# Fitting a nanobody to a surface of strands and charges

How do you cover a greasy patch of protein when it is bordered by charges of both signs? Nonpolar side chains favor burial, while charged groups give up their water reluctantly unless offered a partner. That was the problem posed by this site on UPF0235 protein DD637_06395, from the PVC group of bacteria. Nothing here was measured: every structure and outcome was computed.

The target sequence: MADWLAETPEGVVVAVKARPRSSRAGLDGFFDGAVKVRVRCAPVDGKANKELVETLADAFGLPKSAVVFVSGETSKTKRLLLRGVSAARVRSVVGC

The starting binder, a 119-residue nanobody: QVQLVESGGGLVQPGGSLRLSCAASGFSLSSRDTYWVRQAPGKGPEWLSHMNPSGSTKKYTDSVKGRFTISRDNAKNTLYLQMNSLKPDDTAVYYCVALDEGGIGRLYWGQGTQVTVSS

In silico complex, binder last:
């Protein structure tokens, strides 16, 4: 089973699908093996990715520097490392 | 351009040792978070180790703690993974990873080096 969540010695890697051009930013539940995240920005010039990082940081109470891309900057499914958080914390916030 | 190149992989018998090297170009490792990650056939990536920018904090996953050591030579701009007491379960492609915090933070990955532990 491909897991949406992988533990690391420093934090947790999560699979994410962004919904650009949304009226509100924020976590939008879990679907199809990924955390859904609404962002307002259009998916151009990296703006949606920057807002995605900010939205995840806010949702988990992290500084922006603790949310970094692992892979998938230009893909539908992205993977980001959330530094300094436990898997239990991530599951609690996402509601899984 | 940023490049990470791993080397030092190969075939080794159980109980043996290898040292992996990761030469960086296009940026300095001395100011960056660095990681070792491996991927065995049919499995997801396993994040093995992390070293902070100063090198003062080094962390390991339980499966390698006490056997593997992350280190860095800043003058050579090279990251290392010393692997001792190797087991067949350590067979995987090993990746060097470094954090770049310019703009949006992102991880840069090497191409990987194969390690095979077999009789």
């Amino acid at each position: 089973m491909a897991d949406w969540l992988a533990e690391t010695p420093e934090g947790v890697v999560v699979a994410v699908k962004a919904r650009p051009r949304s009226s509100r930013a924020g976590l939008d539940g879990f679907f199809d093996g990924a955390v859904k995240v609404r962002v307002r920005c259009a998916p151009v010039d990296g703006k949606a990715n920057k807002e995605l990082v900010e939205t995840l940081a806010d949702a988990f109470g992290l500084p922006k520097s603790a949310v970094v891309f692992v892979s998938g900057e230009t893909s539908k499914t992205k993977r980001l490392l959330l530094r300094g958080v436990s898997a239990a914390r991530v599951r609690s916030v996402v509601g899984c | 351009q940023v490049q990470l190149v791993e080397s030092g992989g190969g075939l080794v018998q159980p109980g043996g040792s290898l040292r992996l090297s990761c030469a960086a170009s296009g940026f300095s490792l001395s100011s960056r978070d660095t990681y070792w990650v491996r991927q065995a056939p049919g499995k997801g990536p396993e994040w093995l180790s992390h070293m902070n920018p100063s090198g003062s904090t080094k962390k390991y996953t339980d499966s390698v703690k006490g056997r593997f050591t992350i280190s860095r030579d800043n003058a050579k701009n090279t990251l290392y993974l010393q692997m001792n007491s190797l087991k067949p379960d350590d067979t995987a492609v090993y990746y060097c990873v470094a954090l770049d915090e310019g703009g949006i933070g992102r991880l840069y990955w090497g191409q990987g080096t194969q390690v095979t532990v077999s009789s």

Numbering runs sequentially along each chain, with no antibody scheme. In the starting model, the binder's CDR3 loop lay along the target strand carrying V68, F69 and V70, while CDR1 and CDR2 faced target P9, E10 and R83. Every substitution was made in the binder, and each design was compared with the best so far, which we will call the reference.

## 1. Position 99

L to N at position 99 versus the reference: a large predicted binding advantage to the reference. This CDR3 leucine had rested against target V68, and with asparagine the binder could not be placed reliably. A short polar amide was probably a poor cover for valine.

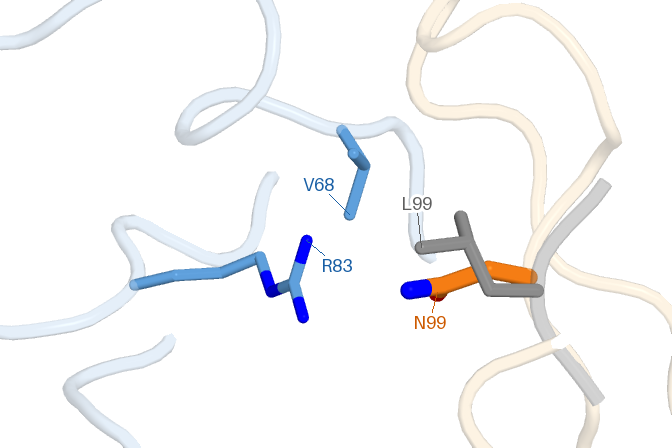
L to N at position 99, overlaid on the earlier pose near target V68 and R83, with the old side chain gray, the new one orange and target residues blue. These views use one predicted model apiece and draw its polar contacts as dashes; some don't hold up in repeat predictions, and the text doesn't count them.

## 2. Positions 35, 104 and 107

As a result of Y to N at position 35, I to V at 104 and L to R at 107, predicted affinity fell sharply. In CDR1, Y35 had hydrogen-bonded to target E10 and touched L81. In CDR3, I104 had met target N49, K50 and F69, and L107 had covered V68 and V70. No dependable pose remained. Putting a charge over two valines looked costly, but the three effects could not be separated.

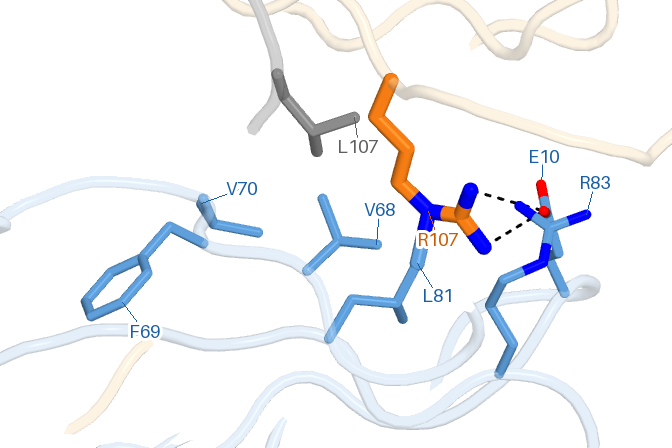
L to R at position 107, with target E10, V68, F69, V70, L81 and R83.

## 3. Position 104

Here was the call for I to G at position 104: predicted binding was far down. Glycine removed the side chain that had leaned on target N49, K50 and F69, and the pose became uncertain. Lost nonpolar contact and a floppier loop were both plausible causes.

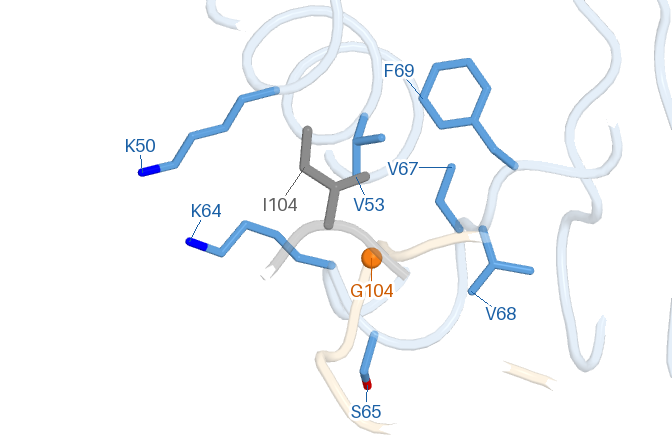
I to G at position 104, overlaid on the earlier pose near target K50, V53 and F69.

## 4. Position 103

Checked in silico, G to E at position 103 looked like a large upgrade. The CDR3 glycine had made no lasting contact, whereas glutamate lay against K50 on the target's helix and formed a salt bridge with it. That pairing apparently outweighed the loss of the bridge from binder E101 to target R83. This design became the reference.

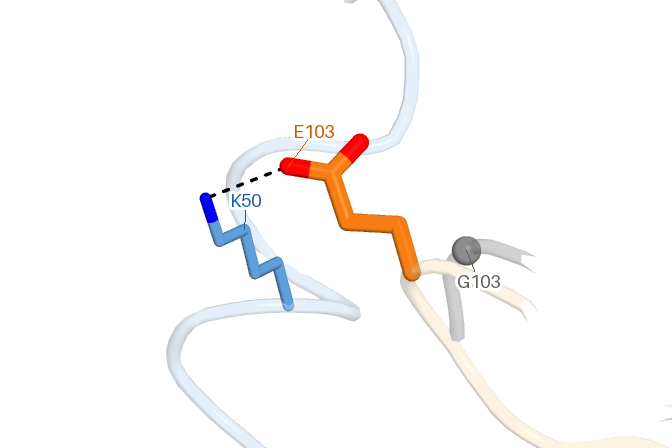
G to E at position 103, with target K50.

## 5. Positions 32, 99 and 104

R to H at position 32, L to M at 99 and I to V at 104, versus the reference: the predicted advantage went to the reference. Neither residue at 32 engaged the target steadily. Methionine kept target V68 and added R83, while valine kept K50 and F69 but lost N49. Binder H50 also lost its hydrogen bond to target E10. These mixed changes identified no single culprit.

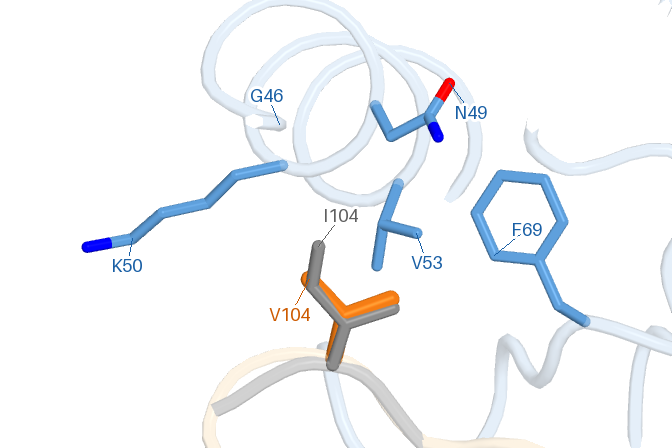
I to V at position 104, with target G46, N49, K50, V53 and F69.

## 6. Positions 35, 103 and 107

With Y to I at position 35, E to V at 103 and L to F at 107, modelled affinity dropped steeply. No trustworthy complex emerged. Isoleucine could not replace tyrosine's hydrogen bond to target E10, valine could not pair with K50, and phenylalanine brought a rigid ring to V68 and V70. Any of these might have mattered.

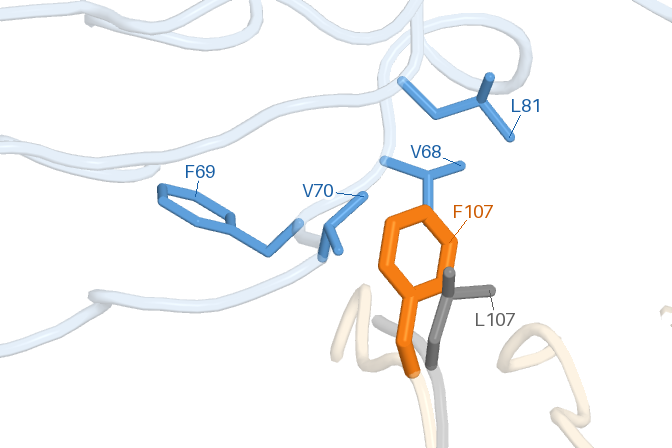
L to F at position 107, overlaid on the earlier pose near target V68, F69, V70 and L81.

## 7. Positions 35, 59 and 107

The call for Y to L at position 35, K to H at 59 and L to M at 107: predicted binding was far down. The binder found no settled position. Tyrosine's hydroxyl was again unavailable to target E10, but the side chains touching P9, from CDR2, and the two valines had changed as well, so blame could not be assigned.

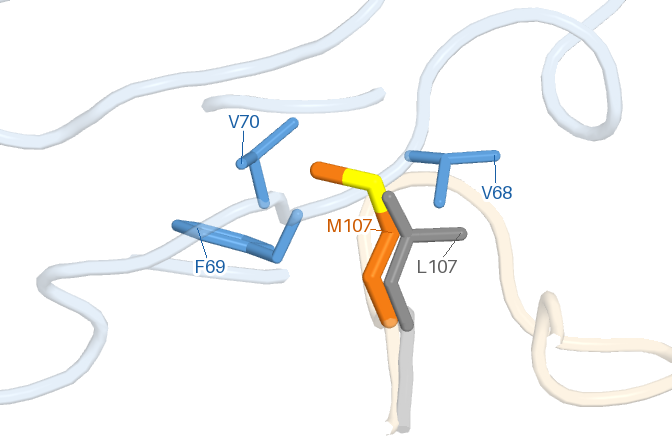
L to M at position 107, overlaid on the earlier pose near target V68, F69 and V70.

## 8. Position 103

In silico, E to K at position 103 looked like a large downgrade. Glutamate had paired with target K50, but lysine held no lasting contact, and binder W109 came away from target V70. Glycine, glutamate and lysine together suggested that this spot rewarded a charge opposite to that of K50.

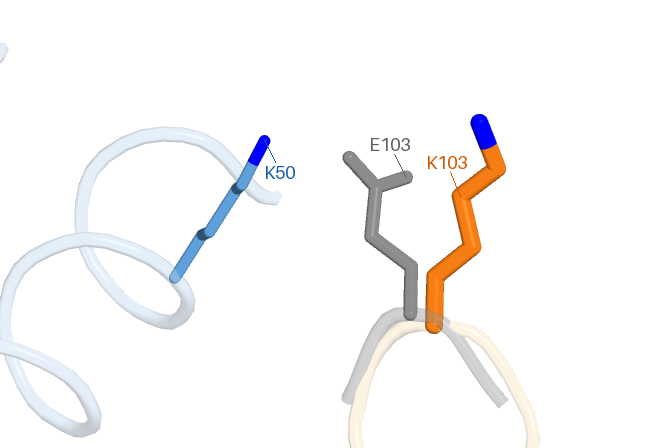
E to K at position 103, with target K50.

## 9. Positions 103, 104 and 107

E to M at position 103, I to L at 104 and L to I at 107, versus the reference: a wide predicted margin for the reference. The pose could not be trusted. Methionine gave up the charge pairing with target K50, and the two isomer swaps moved the branch points facing F69, V68 and V70. Charge, shape or both could have been responsible.

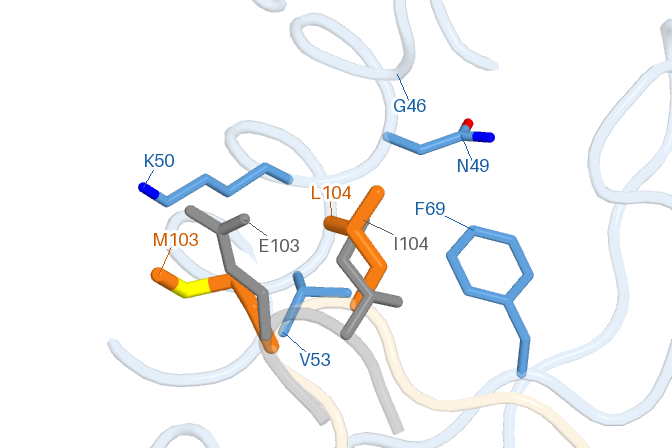
I to L at position 104 and E to M at 103, overlaid on the earlier pose near target N49, K50, V53 and F69.

## 10. Positions 58, 99 and 105

As a result of K to I at position 58, L to M at 99 and G to N at 105, predicted affinity increased. Position 58, in CDR2, made no steady contact either way. Methionine again spanned target V68 and R83, and binder H50 again lost its hydrogen bond to E10.

Asparagine kept glycine's backbone hydrogen bond with target F69, while adding contact with V68 and a hydrogen bond to the backbone of S65. That was an appealing explanation, but it was never tested alone. All three substitutions entered the reference.

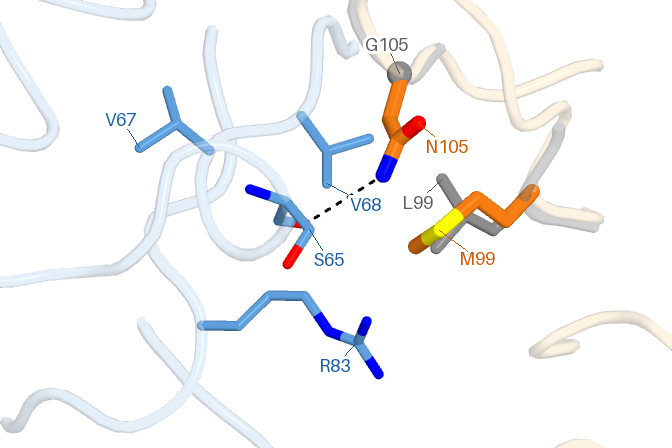
G to N at position 105 and L to M at 99, with target S65, V67, V68 and R83.

## 11. Position 57

The call for T to S at position 57: predicted binding was flat. Neither residue at this CDR2 position held on to the target, so losing a methyl group presumably mattered little. The reference kept threonine.

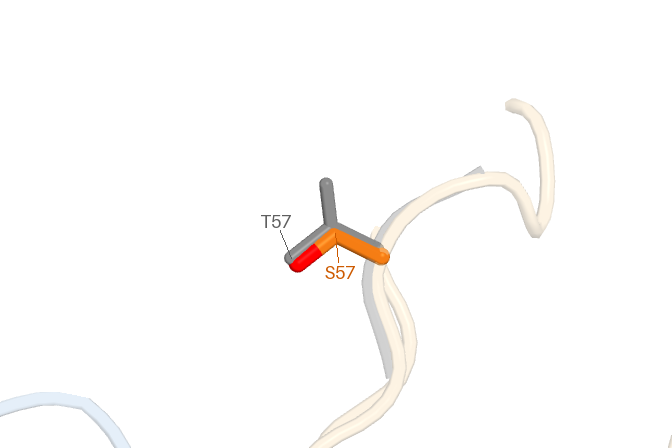
T to S at position 57, with no target residue close enough to draw.

## 12. Positions 33, 59 and 106

Checked computationally, D to S at position 33, K to Q at 59 and R to P at 106 looked like a major downgrade. D33 had formed a salt bridge with target R83, K59 had touched P9, and R106 had paired with E73. No reliable pose survived. Proline might also have distorted CDR3 between two residues whose backbones bonded to target F69, though its effect was not isolated.

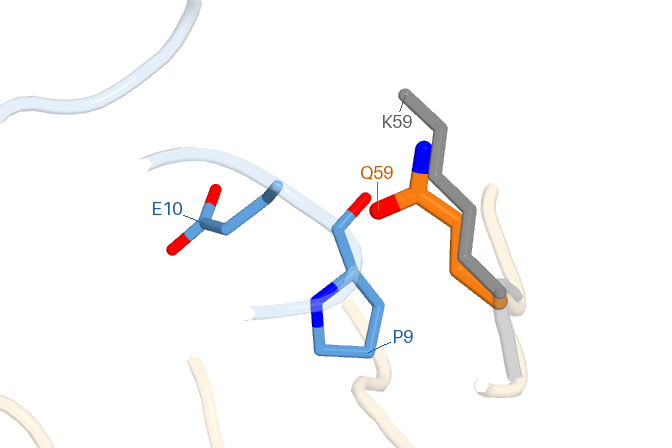
K to Q at position 59, overlaid on the earlier pose near target P9 and E10.

## 13. Position 33

D to T at position 33 versus the reference: a predicted tie. This CDR1 aspartate had paired with target R83 while sitting near the like charge of E10. Threonine only grazed both, so perhaps losing an attraction and a repulsion evened out. Binder H50 replaced K59 against target P9, and binder E103 lost some contact with K50. The reference kept aspartate.

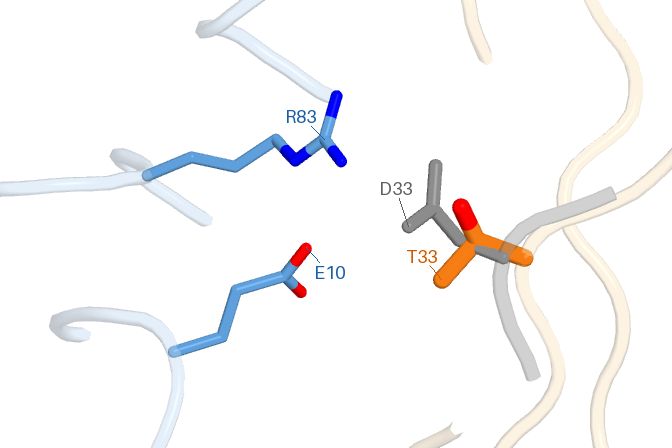
D to T at position 33, with target E10 and R83.

## 14. Position 99

Following M to Q at position 99, computed affinity decreased greatly. Glutamine still touched target V68 and even hydrogen-bonded to R83, and binder H50 regained its bond to E10. However, binder R106 lost some contact with target E73, and W109 left V70. As with asparagine, the likely lesson was that this position preferred a nonpolar side chain, even over extra hydrogen bonds.

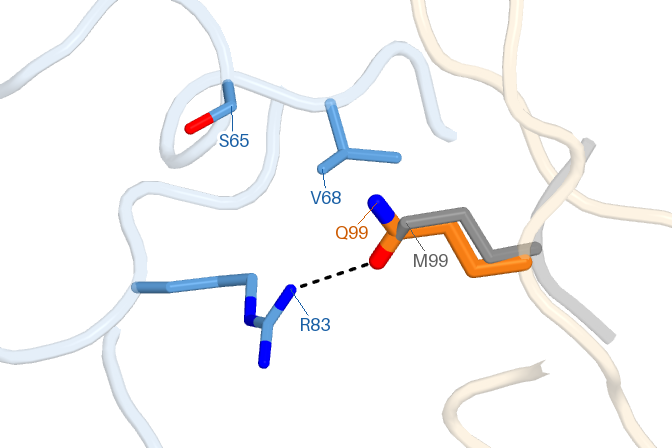
M to Q at position 99, with target S65, V68 and R83.

## 15. Position 33

Here was the call for D to L at position 33: predicted binding was down. Like threonine, leucine gave up the salt bridge and merely brushed target E10 and R83, and binder H50 again took over P9 from K59. The contacts did not explain why leucine fared worse, though a larger greasy group may have been less comfortable between two charges.

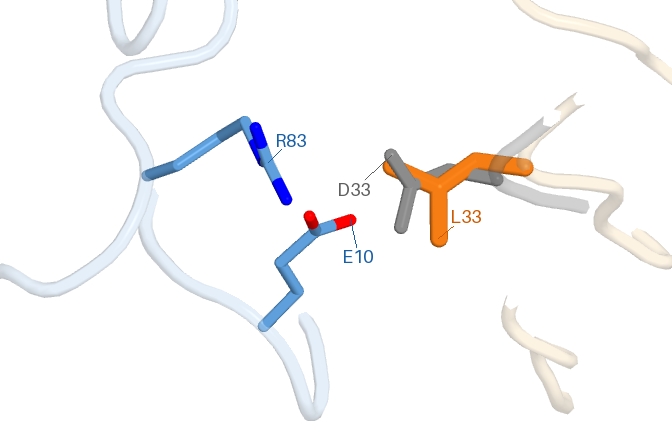
D to L at position 33, with target E10 and R83.

## 16. Position 100

In silico, D to M at position 100 looked like an upgrade. Neither residue contacted the target steadily, and binder R106 lost some contact with target E73, so the contacts offered no explanation. An indirect effect on the shape or charge of CDR3 was possible. This design became the reference.

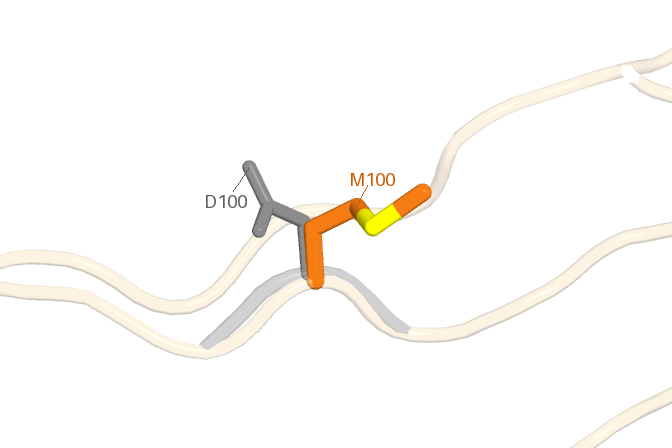
D to M at position 100, with no target residue close enough to draw.

## 17. Position 104

I to V at position 104 versus the reference: level in predicted binding. Isoleucine by now lay against target K50, V53 and F69, and valine kept all three, while binder R106 settled back against E73. A smaller branched side chain apparently sufficed here, where glycine earlier had not. The reference kept isoleucine.

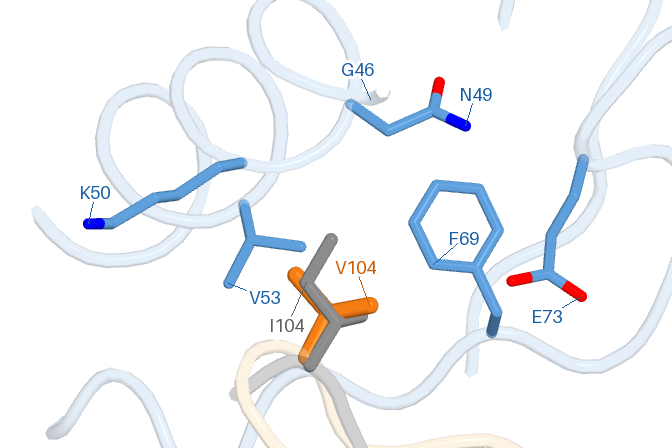
I to V at position 104, with target N49, K50, V53, F69 and E73.

## 18. Positions 35, 50 and 107

As a result of Y to R at position 35, H to K at 50 and L to W at 107, predicted affinity fell heavily. Binder Y35 and H50 had both touched target E10, and L107 had covered V68 and V70. Although positive charges might seem to suit E10, no credible pose emerged. Crowding there, or tryptophan's bulk over the valines, could have been the cause.

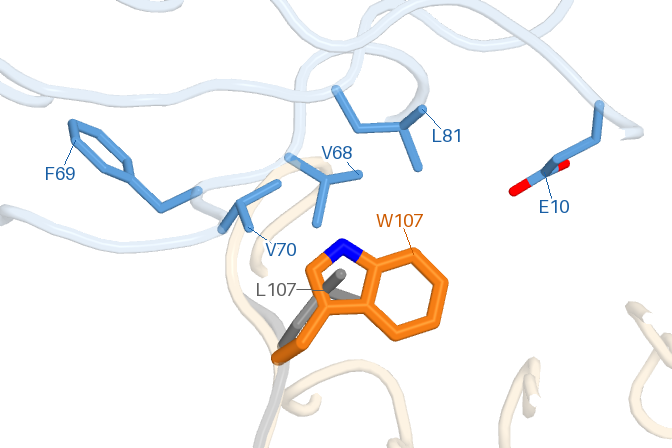
L to W at position 107, overlaid on the earlier pose near target E10, V68, F69, V70 and L81.

## What this target wants

The best was design 16, predicted to bind far better than the start, with a confidently modelled interface. It carried K to I at position 58, L to M at 99, D to M at 100, G to E at 103 and G to N at 105.

Its sequence: QVQLVESGGGLVQPGGSLRLSCAASGFSLSSRDTYWVRQAPGKGPEWLSHMNPSGSTIKYTDSVKGRFTISRDNAKNTLYLQMNSLKPDDTAVYYCVAMMEGEINRLYWGQGTQVTVSS

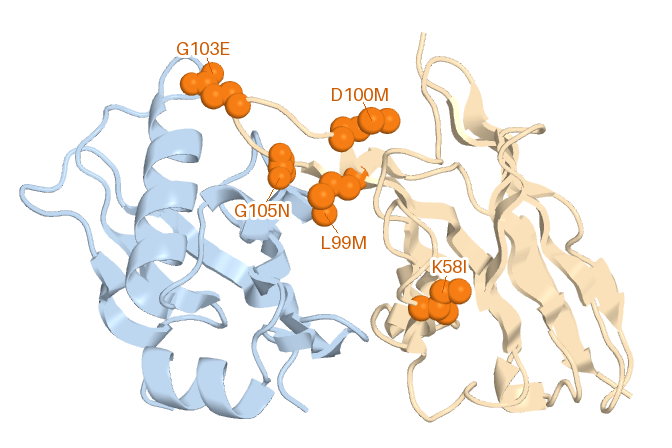
The whole final complex, target pale blue and binder pale orange, with side chains that differ from the start as orange spheres.

The predictions favored a CDR3 that hydrogen-bonded to the backbone of target F69 through positions 105 and 107, with nonpolar side chains around it. That meant leucine or methionine at 99 over target V68, and isoleucine or valine at 104 against V53 and F69. Framework W47 and W109, never varied, helped cover target V70.

At the borders, the predictions favored glutamate at 103 for target K50 and a small polar residue, aspartate or threonine, at 33. Asparagine at 105 reached the backbone of target S65, though its benefit was not isolated, and methionine at 100 helped for unclear reasons. Binder Y35, bonded to target E10, and L107, over the valines, seemed worth keeping: every design replacing them fared far worse, but they were always changed alongside other positions.

The predictions argued against polar amides at 99, lysine at 103, glycine at 104 and leucine at 33.